The site on this bacterial NUDIX hydrolase posed a mixed chemical problem: a strand edge offering backbone hydrogen bonds lay beside nonpolar side chains, with acidic and basic groups around the rim. A 65-residue minibinder met it with a strand, a loop and helices.

Target sequence: MQPYQESLFPVSIKGIVQISDKILLLKNEREEWELPGGKLEKGETPEECLIREMYEETQIASSVQGIIDAWLYRIGAKEILIVTYLMKVEPASSQTIKVSHEHKEIGMFSLNEIAELNMPMGYKTSIGRAVGRVINPV

Starting binder: DDDDDDDDDGFFWLRVKVRVNPDGELDIKLSAESRDLFDRLLSHLQRQDPAAYEALIEAFAKRAQ

Predicted structure:
């Protein structure tokens, strides 16, 4: 019987917001695009984390609709578990999106544009799954 | 920016133990604090998107090699 291999992962909760066929993304300090969200803290639920992070980063009030996927993101010698949720913006027609000082830029991109962005493939895969569910619900 | 990480920083850490059983199935053990979150995640994925579930399980299986 083989011994267990033990791993320790931080968890980052990421949210997909779609407004008029476009996906909300943030540009980070490394000039890469990423989904809004952040690291899960002890004592909070993934939903609480994501609603808090979305507001902090974009001033959007939002709610969680459902989980999309999870994947291991490798950064050098570190691995982070990314858990991705589909979100709903409330109320979308009256909100003004504002970038926080933590990110350089906010962008709204179509799926075709996302394919060409400087962004980890894992995020692109998650977005494709989310868009597929919206268009072709299971 | 959530790509960096530190121990003892108030963040949640998923602790996972993984091995491959003789029959080829993945055996995953979680700490008590990790189990509630991860079991709900896996159960939800398996029901709603089996392909996403299999992709995650495969990623953990590669680490058990």
């Amino acid at each position: 019987m083989q011994p267990y291999q033990e791993s320790l992962f931080p968890v980052s909760i990421k949210g997909i917001v779609q407004i008029s066929d476009k996906i909300l993304l943030l540009k980070n300090e490394r000039e890469e695009w990423e989904l809004p969200g952040g690291k899960l803290e002890k004592g909070e639920t993934p939903e609480e984390c994501l609603i808090r992070e979305m507001y902090e980063e974009t001033q959007i009030a939002s709610s969680v609709q459902g989980i999309i996927d999870a994947w291991l993101y490798r950064i050098g010698a570190k691995e982070i578990l990314i858990v991705t949720y589909l979100m709903k913006v409330e109320p979308a027609s009256s909100q003004t999106i504002k970038v926080s000082h933590e990110h350089k830029e906010i962008g709204m991109f179509s799926l075709n544009e996302i394919a060409e962005l400087n962004m980890p493939m894992g995020y692109k895969t998650s977005i494709g799954r989310a868009v597929g569910r919206v268009i072709n619900p299971v | 920016d959530d790509d960096d990480d530190d121990d003892d920083d108030g963040f949640f850490w998923l602790r996972v133990k993984v091995r491959v059983n003789p029959d080829g199935e993945l055996d995953i053990k979680l700490s008590a604090e990790s189990r509630d979150l991860f079991d709900r995640l896996l159960s939800h994925l398996q029901r709603q998107d089996p392909a996403a579930y299999e992709a995650l399980i495969e990623a953990f299986a590669k680490r058990a090699q």

All structures and effects reported here were computed, with no laboratory measurement behind them. Each round made replacements in the working design, meaning the best binder up to that point, and was judged against it.

Round 1 made the binder replacements Val20→Tyr and Arg63→Asn, and predicted binding was about the same. Position 20, on the first strand, only grazed target Gln2 with either side chain. In the third helix, Asn63 gave up arginine's hydrogen bond to target Ser7 and salt bridge to Glu79, but hydrogen-bonded to Glu79 and stayed against Phe9. It also removed a positive charge near target Arg74, which may have offset the losses. Neither replacement was kept.

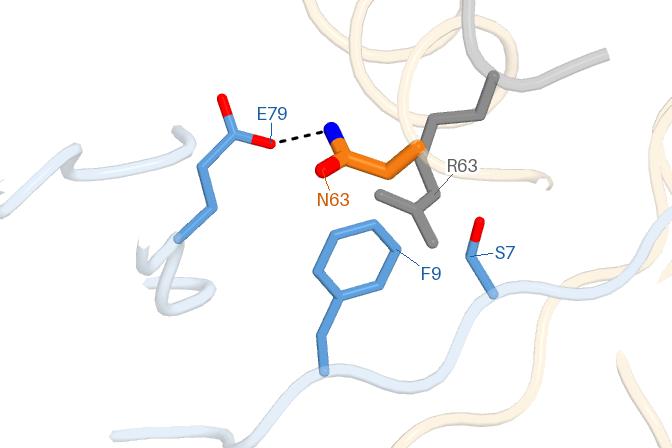
Arg63→Asn near target Ser7, Phe9 and Glu79, with the old binder laid onto the new pose (old side chain gray, new orange, target residues blue). The close-ups each come from a single predicted structure, whose polar contacts are dashed; the text counts only contacts that most of the models share.

In round 2, introducing Leu14→Pro and Val16→Leu greatly loosened the modelled grip on the target. Both positions lay in the first strand, which paired with the target's strand edge. Leu16 retained the backbone bond to target Ser7 but lost valine's contact with Phe9. Pro14 touched target Val11 in place of leucine's packing and backbone bond with Phe9. The pose shifted, and binder Gly10 lost its bond to target Lys42. Proline has no amide hydrogen to donate, making it the likelier cause, although it was not tested alone. The variant was discarded.

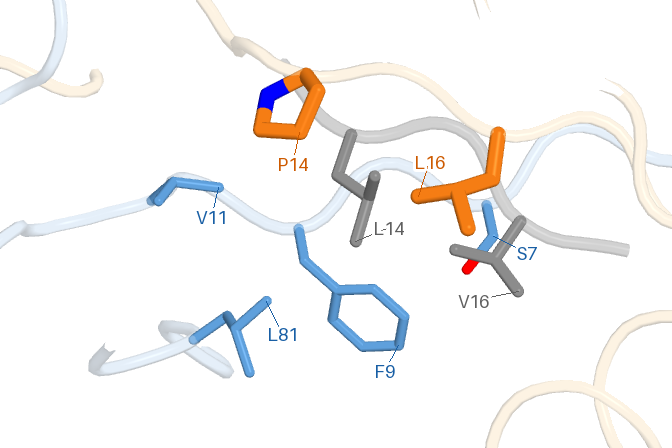
Leu14→Pro and Val16→Leu with target Ser7, Phe9, Val11 and Leu81.

Round 3, Phe38→Lys with Leu41→Asp, was predicted to be highly unfavorable for binding. In the second helix, Phe38 had rested on target Leu81, and Leu41 on target Ile67, Ala70 and Val83. The variant could not be placed reliably, so its contacts were unknown. Burying charges against this nonpolar patch would probably be costly, and the pair was dropped.

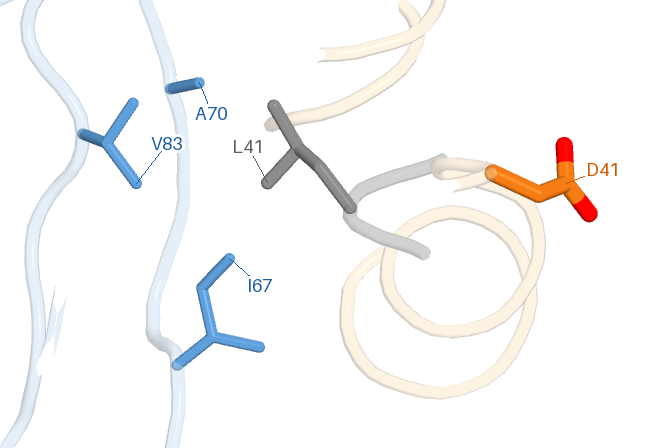
Leu41→Asp near target Ile67, Ala70 and Val83, with the variant laid onto the earlier design's pose.

With Phe11→Glu and Phe60→Leu in round 4, the binder was predicted to bind more loosely. The loop residue Phe11 had lain against target Lys39 and Glu41, whereas glutamate formed a salt bridge with Lys39 and lost that packing. Leu60, in the third helix, still reached target Phe9 and Leu72. The pose moved, and binder Arg63 lost its bond to target Ser7. An exposed ion pair may have been a poor substitute for a broad ring. The working design stood.

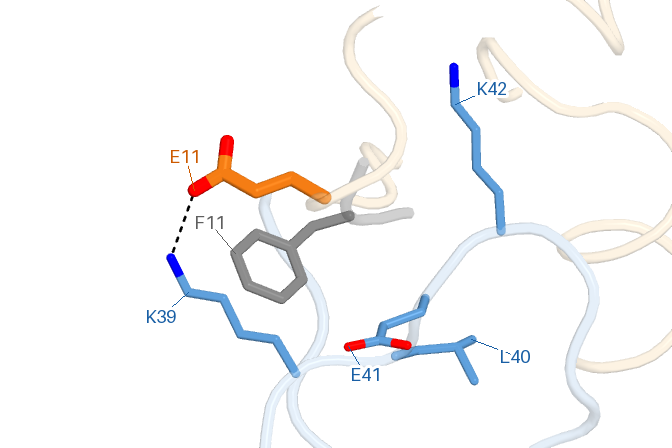
Phe11→Glu beside target Lys39, Leu40, Glu41 and Lys42.

In round 5, the computed affinity of the Leu41→Tyr, Arg63→Asp variant declined. Tyr41 hydrogen-bonded to target Glu47 and Tyr85 and still touched Ile67 and Val83, but left Ala70, while binder Leu37 lost target Pro46. Asp63 remained against target Phe9 but lost the Ser7 bond and turned the salt bridge with Glu79 into a like-charge encounter. Repulsion there, or extra bulk at position 41, could have outweighed the new bonds. Both were set aside.

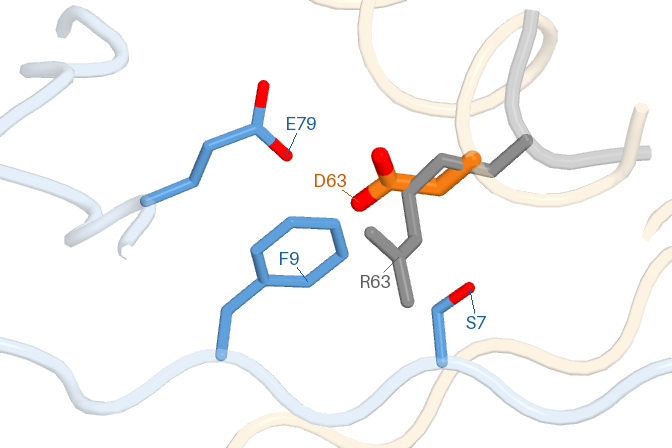
Arg63→Asp near target Ser7, Phe9 and Glu79, with the old binder laid onto the new pose.

Round 6 tested Leu14→Ile with Phe60→Tyr, and the predicted hold was far looser. Both original residues had contacted target Phe9, and Phe60 had also met Leu72. No trustworthy pose emerged, so contacts could not explain the result. Branching next to the backbone at position 14, or a hydroxyl in nonpolar surroundings at position 60, might have spoiled the fit. Neither was retained.

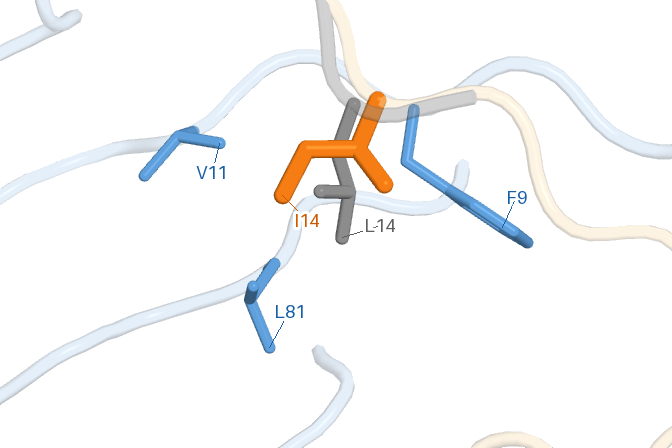
Leu14→Ile with target Phe9, Val11 and Leu81.

After Asp4→Ala and Gly10→Lys in round 7, predicted binding was stronger. In the first helix, Ala4 made no lasting contact where aspartate had formed a backbone-mediated bond with target Lys39. Lys10 preserved glycine's backbone bond to target Lys42, and binder Asp9 gained a bond to the same residue, while binder His44 lost target Ile67. Both replacements reduced the negative charge of an aspartate-rich segment, which may have helped near acidic target residues such as Glu41, though no new salt bridge appeared. This variant became the working design.

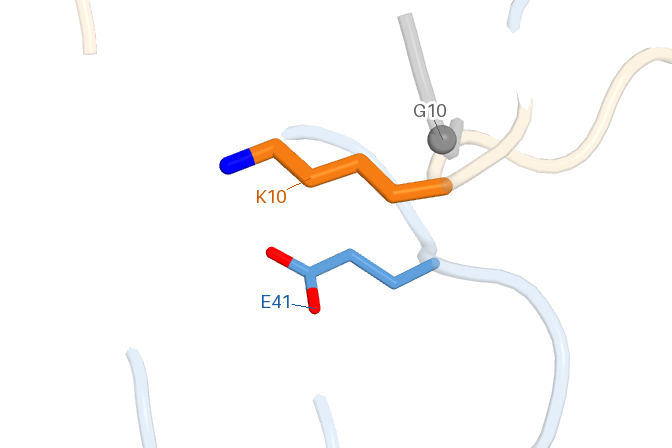
Gly10→Lys beside target Glu41.

In round 8, adding Phe11→Tyr and Leu14→Phe left the modelled grip essentially unchanged. Tyr11 lay against target Lys39 and Glu41 as phenylalanine had. Phe14 kept its backbone bond and packing with target Phe9 and also reached Leu81, while binder Leu37 and Leu41 picked up further contacts. There was evidently room for a ring at position 14, but the extra packing brought no clear benefit, and the pair was not adopted.

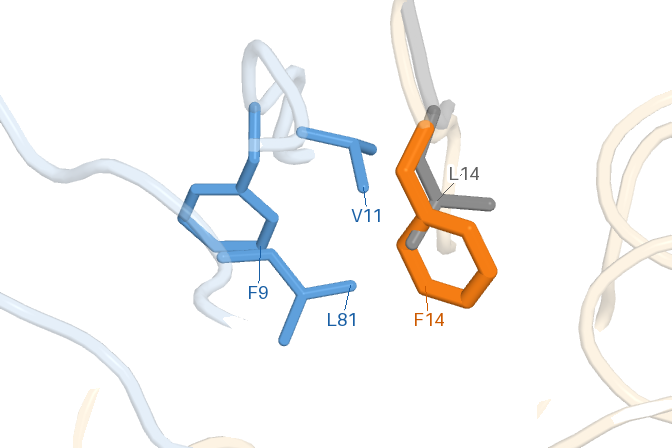
Leu14→Phe with target Phe9, Val11 and Leu81.

Round 9, Asp49→Asn with Arg63→Lys, was computed to favor binding. In the loop after the second helix, Asp49 had only brushed target Ile68 and Arg129. Asn49 hydrogen-bonded to the Ile68 backbone, and binder Gln48 gained a bond to the backbone of target Ile67. Unlike a carboxylate, an amide can donate to a backbone carbonyl, which plausibly suited this edge. Lys63 lost the bond to target Ser7 but held the Glu79 salt bridge and the Phe9 contact. Both were carried forward.

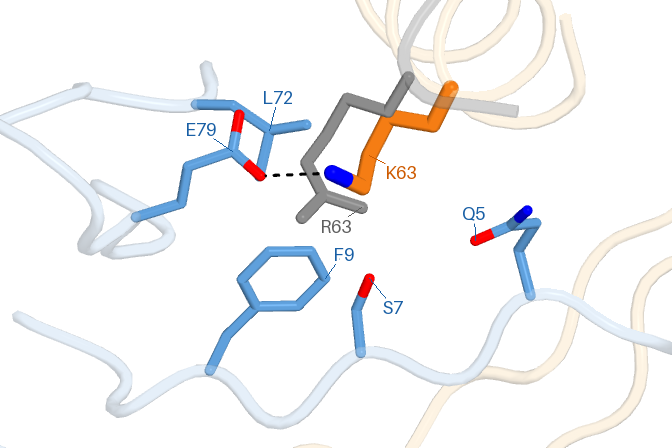
Arg63→Lys among target Gln5, Ser7, Phe9, Leu72 and Glu79.

With Val16→Leu and Val18→Leu in round 10, the binder was expected to bind more tightly. The backbone bonds from these positions to target Ser7 and Gln5 persisted, as did the contact between position 16 and target Phe9. The gains came elsewhere, as binder Arg19 settled against target Gln2 and binder Lys63 against Glu79. The longer side chains may have seated the strand better, but the contacts offered no direct explanation. Both joined the working design, and the acceptance of Leu16 here pointed further toward proline as the problem in round 2.

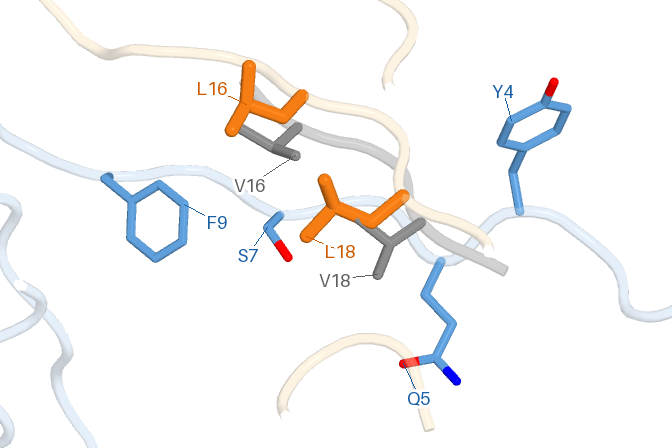
Val16→Leu and Val18→Leu alongside target Tyr4, Gln5, Ser7 and Phe9.

In round 11, the computed affinity of the Phe11→Tyr, Leu41→Ile variant was on par with the working design. Tyr11 again reproduced the contacts with target Lys39 and Glu41. Leu41 by then rested only on target Val83, and isoleucine kept that contact while adding Pro46. Both replacements conserved size and chemistry, which probably explained the tolerance. Neither was taken up.

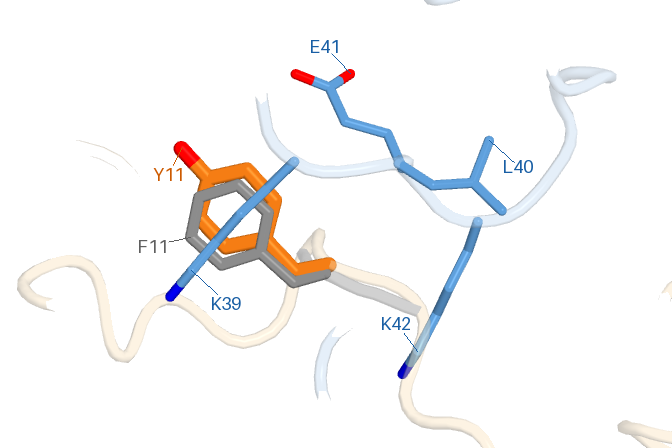
Phe11→Tyr beside target Lys39, Leu40, Glu41 and Lys42.

Round 12 paired Phe11→Tyr with Phe60→Leu, and the predicted hold was neither firmer nor looser. Tyr11 behaved as before, while Leu60 lost target Phe9 and only skimmed Leu72. The ring at position 60 thus seemed dispensable in this design, suggesting that Glu11 had been the larger liability in round 4. The working design was unchanged.

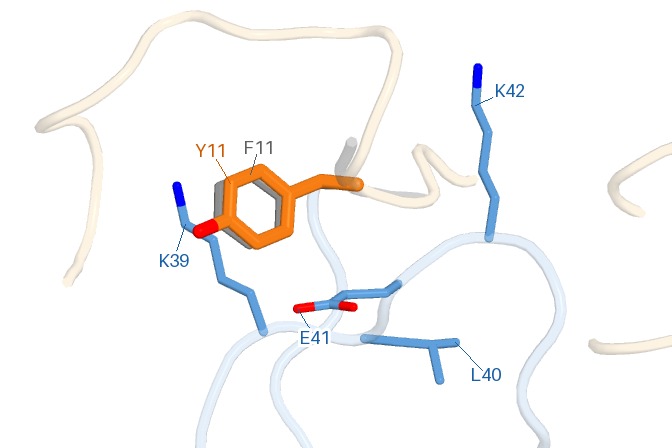
Phe11→Tyr with target residues Lys39 through Lys42.

After Leu45→Val and Ala64→Pro in round 13, predicted binding was much weaker. Val45, in the second helix, still touched target Ile67 and Asp69. Pro64 exchanged alanine's backbone bond with target Gln5 for contact with Glu79. Nearby contacts rearranged: binder Gln48 lost its bond to target Ile67 and binder Ala52 left target Asp69, while binder Leu56 and Ala59 reached target Trp71 and Arg74. Valine and especially proline suit helices poorly, so either could have distorted this face. Both were rejected.

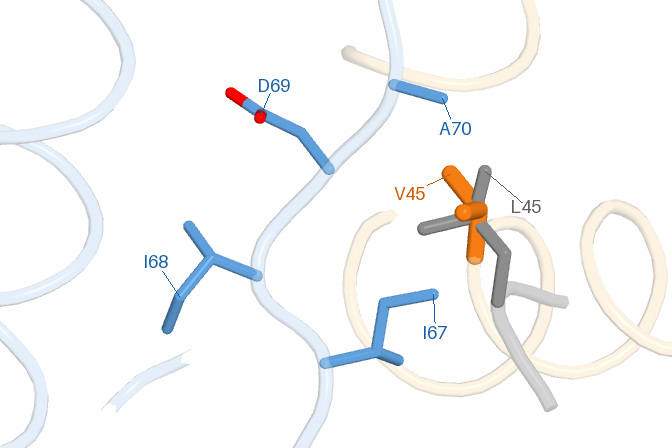
Leu45→Val with target Ile67, Ile68, Asp69 and Ala70.

In round 14, introducing Arg15→Lys and Gln48→Asp made little difference to the modelled grip. On the first strand, lysine lay against target Leu8 as arginine had, presumably through its similar aliphatic stem. Asp48 lost glutamine's bond to the target Ile67 backbone and scarcely reached that residue, so this bond appeared nonessential. The pair was not kept.

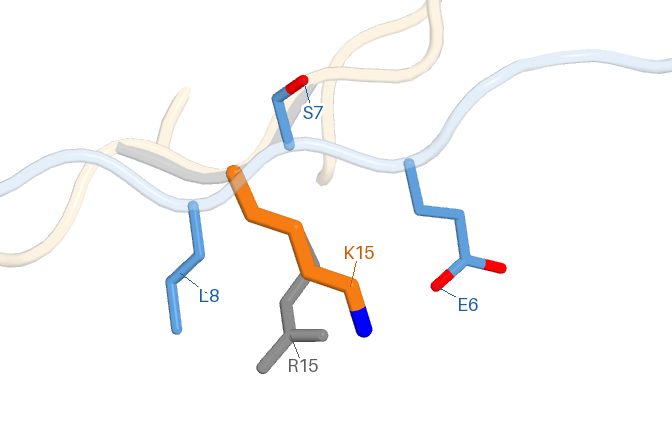
Arg15→Lys near target Glu6, Ser7 and Leu8.

Round 15, Asp8→Glu with Lys63→Arg, was predicted to be neutral for binding. Neither acid at position 8, in the first helix, held a stable target contact. Arg63 restored the hydrogen bond to target Ser7 and kept the Glu79 salt bridge, without a clear gain. The two basic residues therefore looked interchangeable, suggesting that Asn49 had supplied most of the improvement in round 9. The working design was retained.

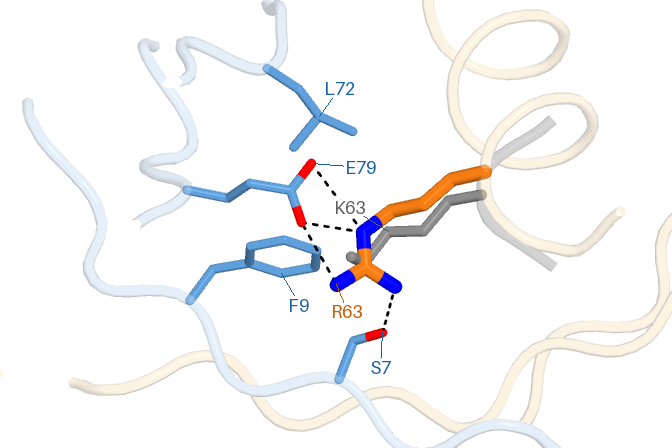
Lys63→Arg among target Ser7, Phe9, Leu72 and Glu79.

With Lys10→Gln and Leu16→Tyr in round 16, the binder was predicted to bind far more loosely. The backbone bonds to target Lys42 and Ser7 survived. Tyr16 kept the Phe9 contact and also pressed against Ser7, while binder Arg19 lost target Gln2. These modest changes did not account for so large a decline. Crowding by tyrosine or loss of the lysine charge may have contributed, and the variant was discarded.

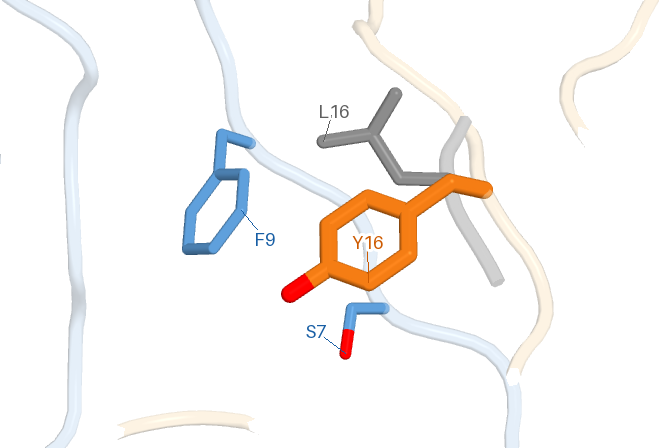
Leu16→Tyr with target Ser7 and Phe9.

The best design overall came from round 10 and carried Asp4→Ala, Gly10→Lys, Val16→Leu, Val18→Leu, Asp49→Asn and Arg63→Lys. Its interface was modelled with confidence, and its predicted binding was far stronger than that of the starting binder.

Final binder: DDDADDDDDKFFWLRLKLRVNPDGELDIKLSAESRDLFDRLLSHLQRQNPAAYEALIEAFAKKAQ

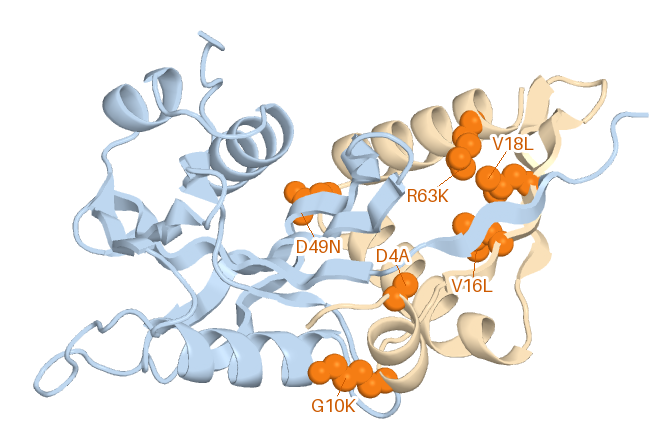
The whole final complex, with the target in pale blue, the binder in pale orange and side chains that differ from the start as orange spheres.

Taken together, the predictions favored a binder whose positions 10, 12, 14, 16 and 18 paired backbone to backbone with target Lys42, Leu40, Phe9, Ser7 and Gln5. They supported leucine at 16 and 18, leucine or phenylalanine at 14, and an aromatic ring at 11 against target Lys39 and Glu41. On the helical face, they favored leucine or isoleucine at 41 over target Val83, a nonpolar residue at 60 near Leu72, and an amide at 49 for the target's Ile67–Ile68 backbone. Lysine or arginine suited position 63 opposite target Glu79, with asparagine tolerated, and a less acidic first helix also fared well.

The predictions disfavored variants carrying proline at 14 or 64, charges at 38 and 41, an acid at 11 or 63, or tyrosine at 16, 41 or 60. Isoleucine at 14, valine at 45 and glutamine at 10 also appeared only in poorer variants. Because every replacement was tested with a partner, these preferences for individual positions remained inferences.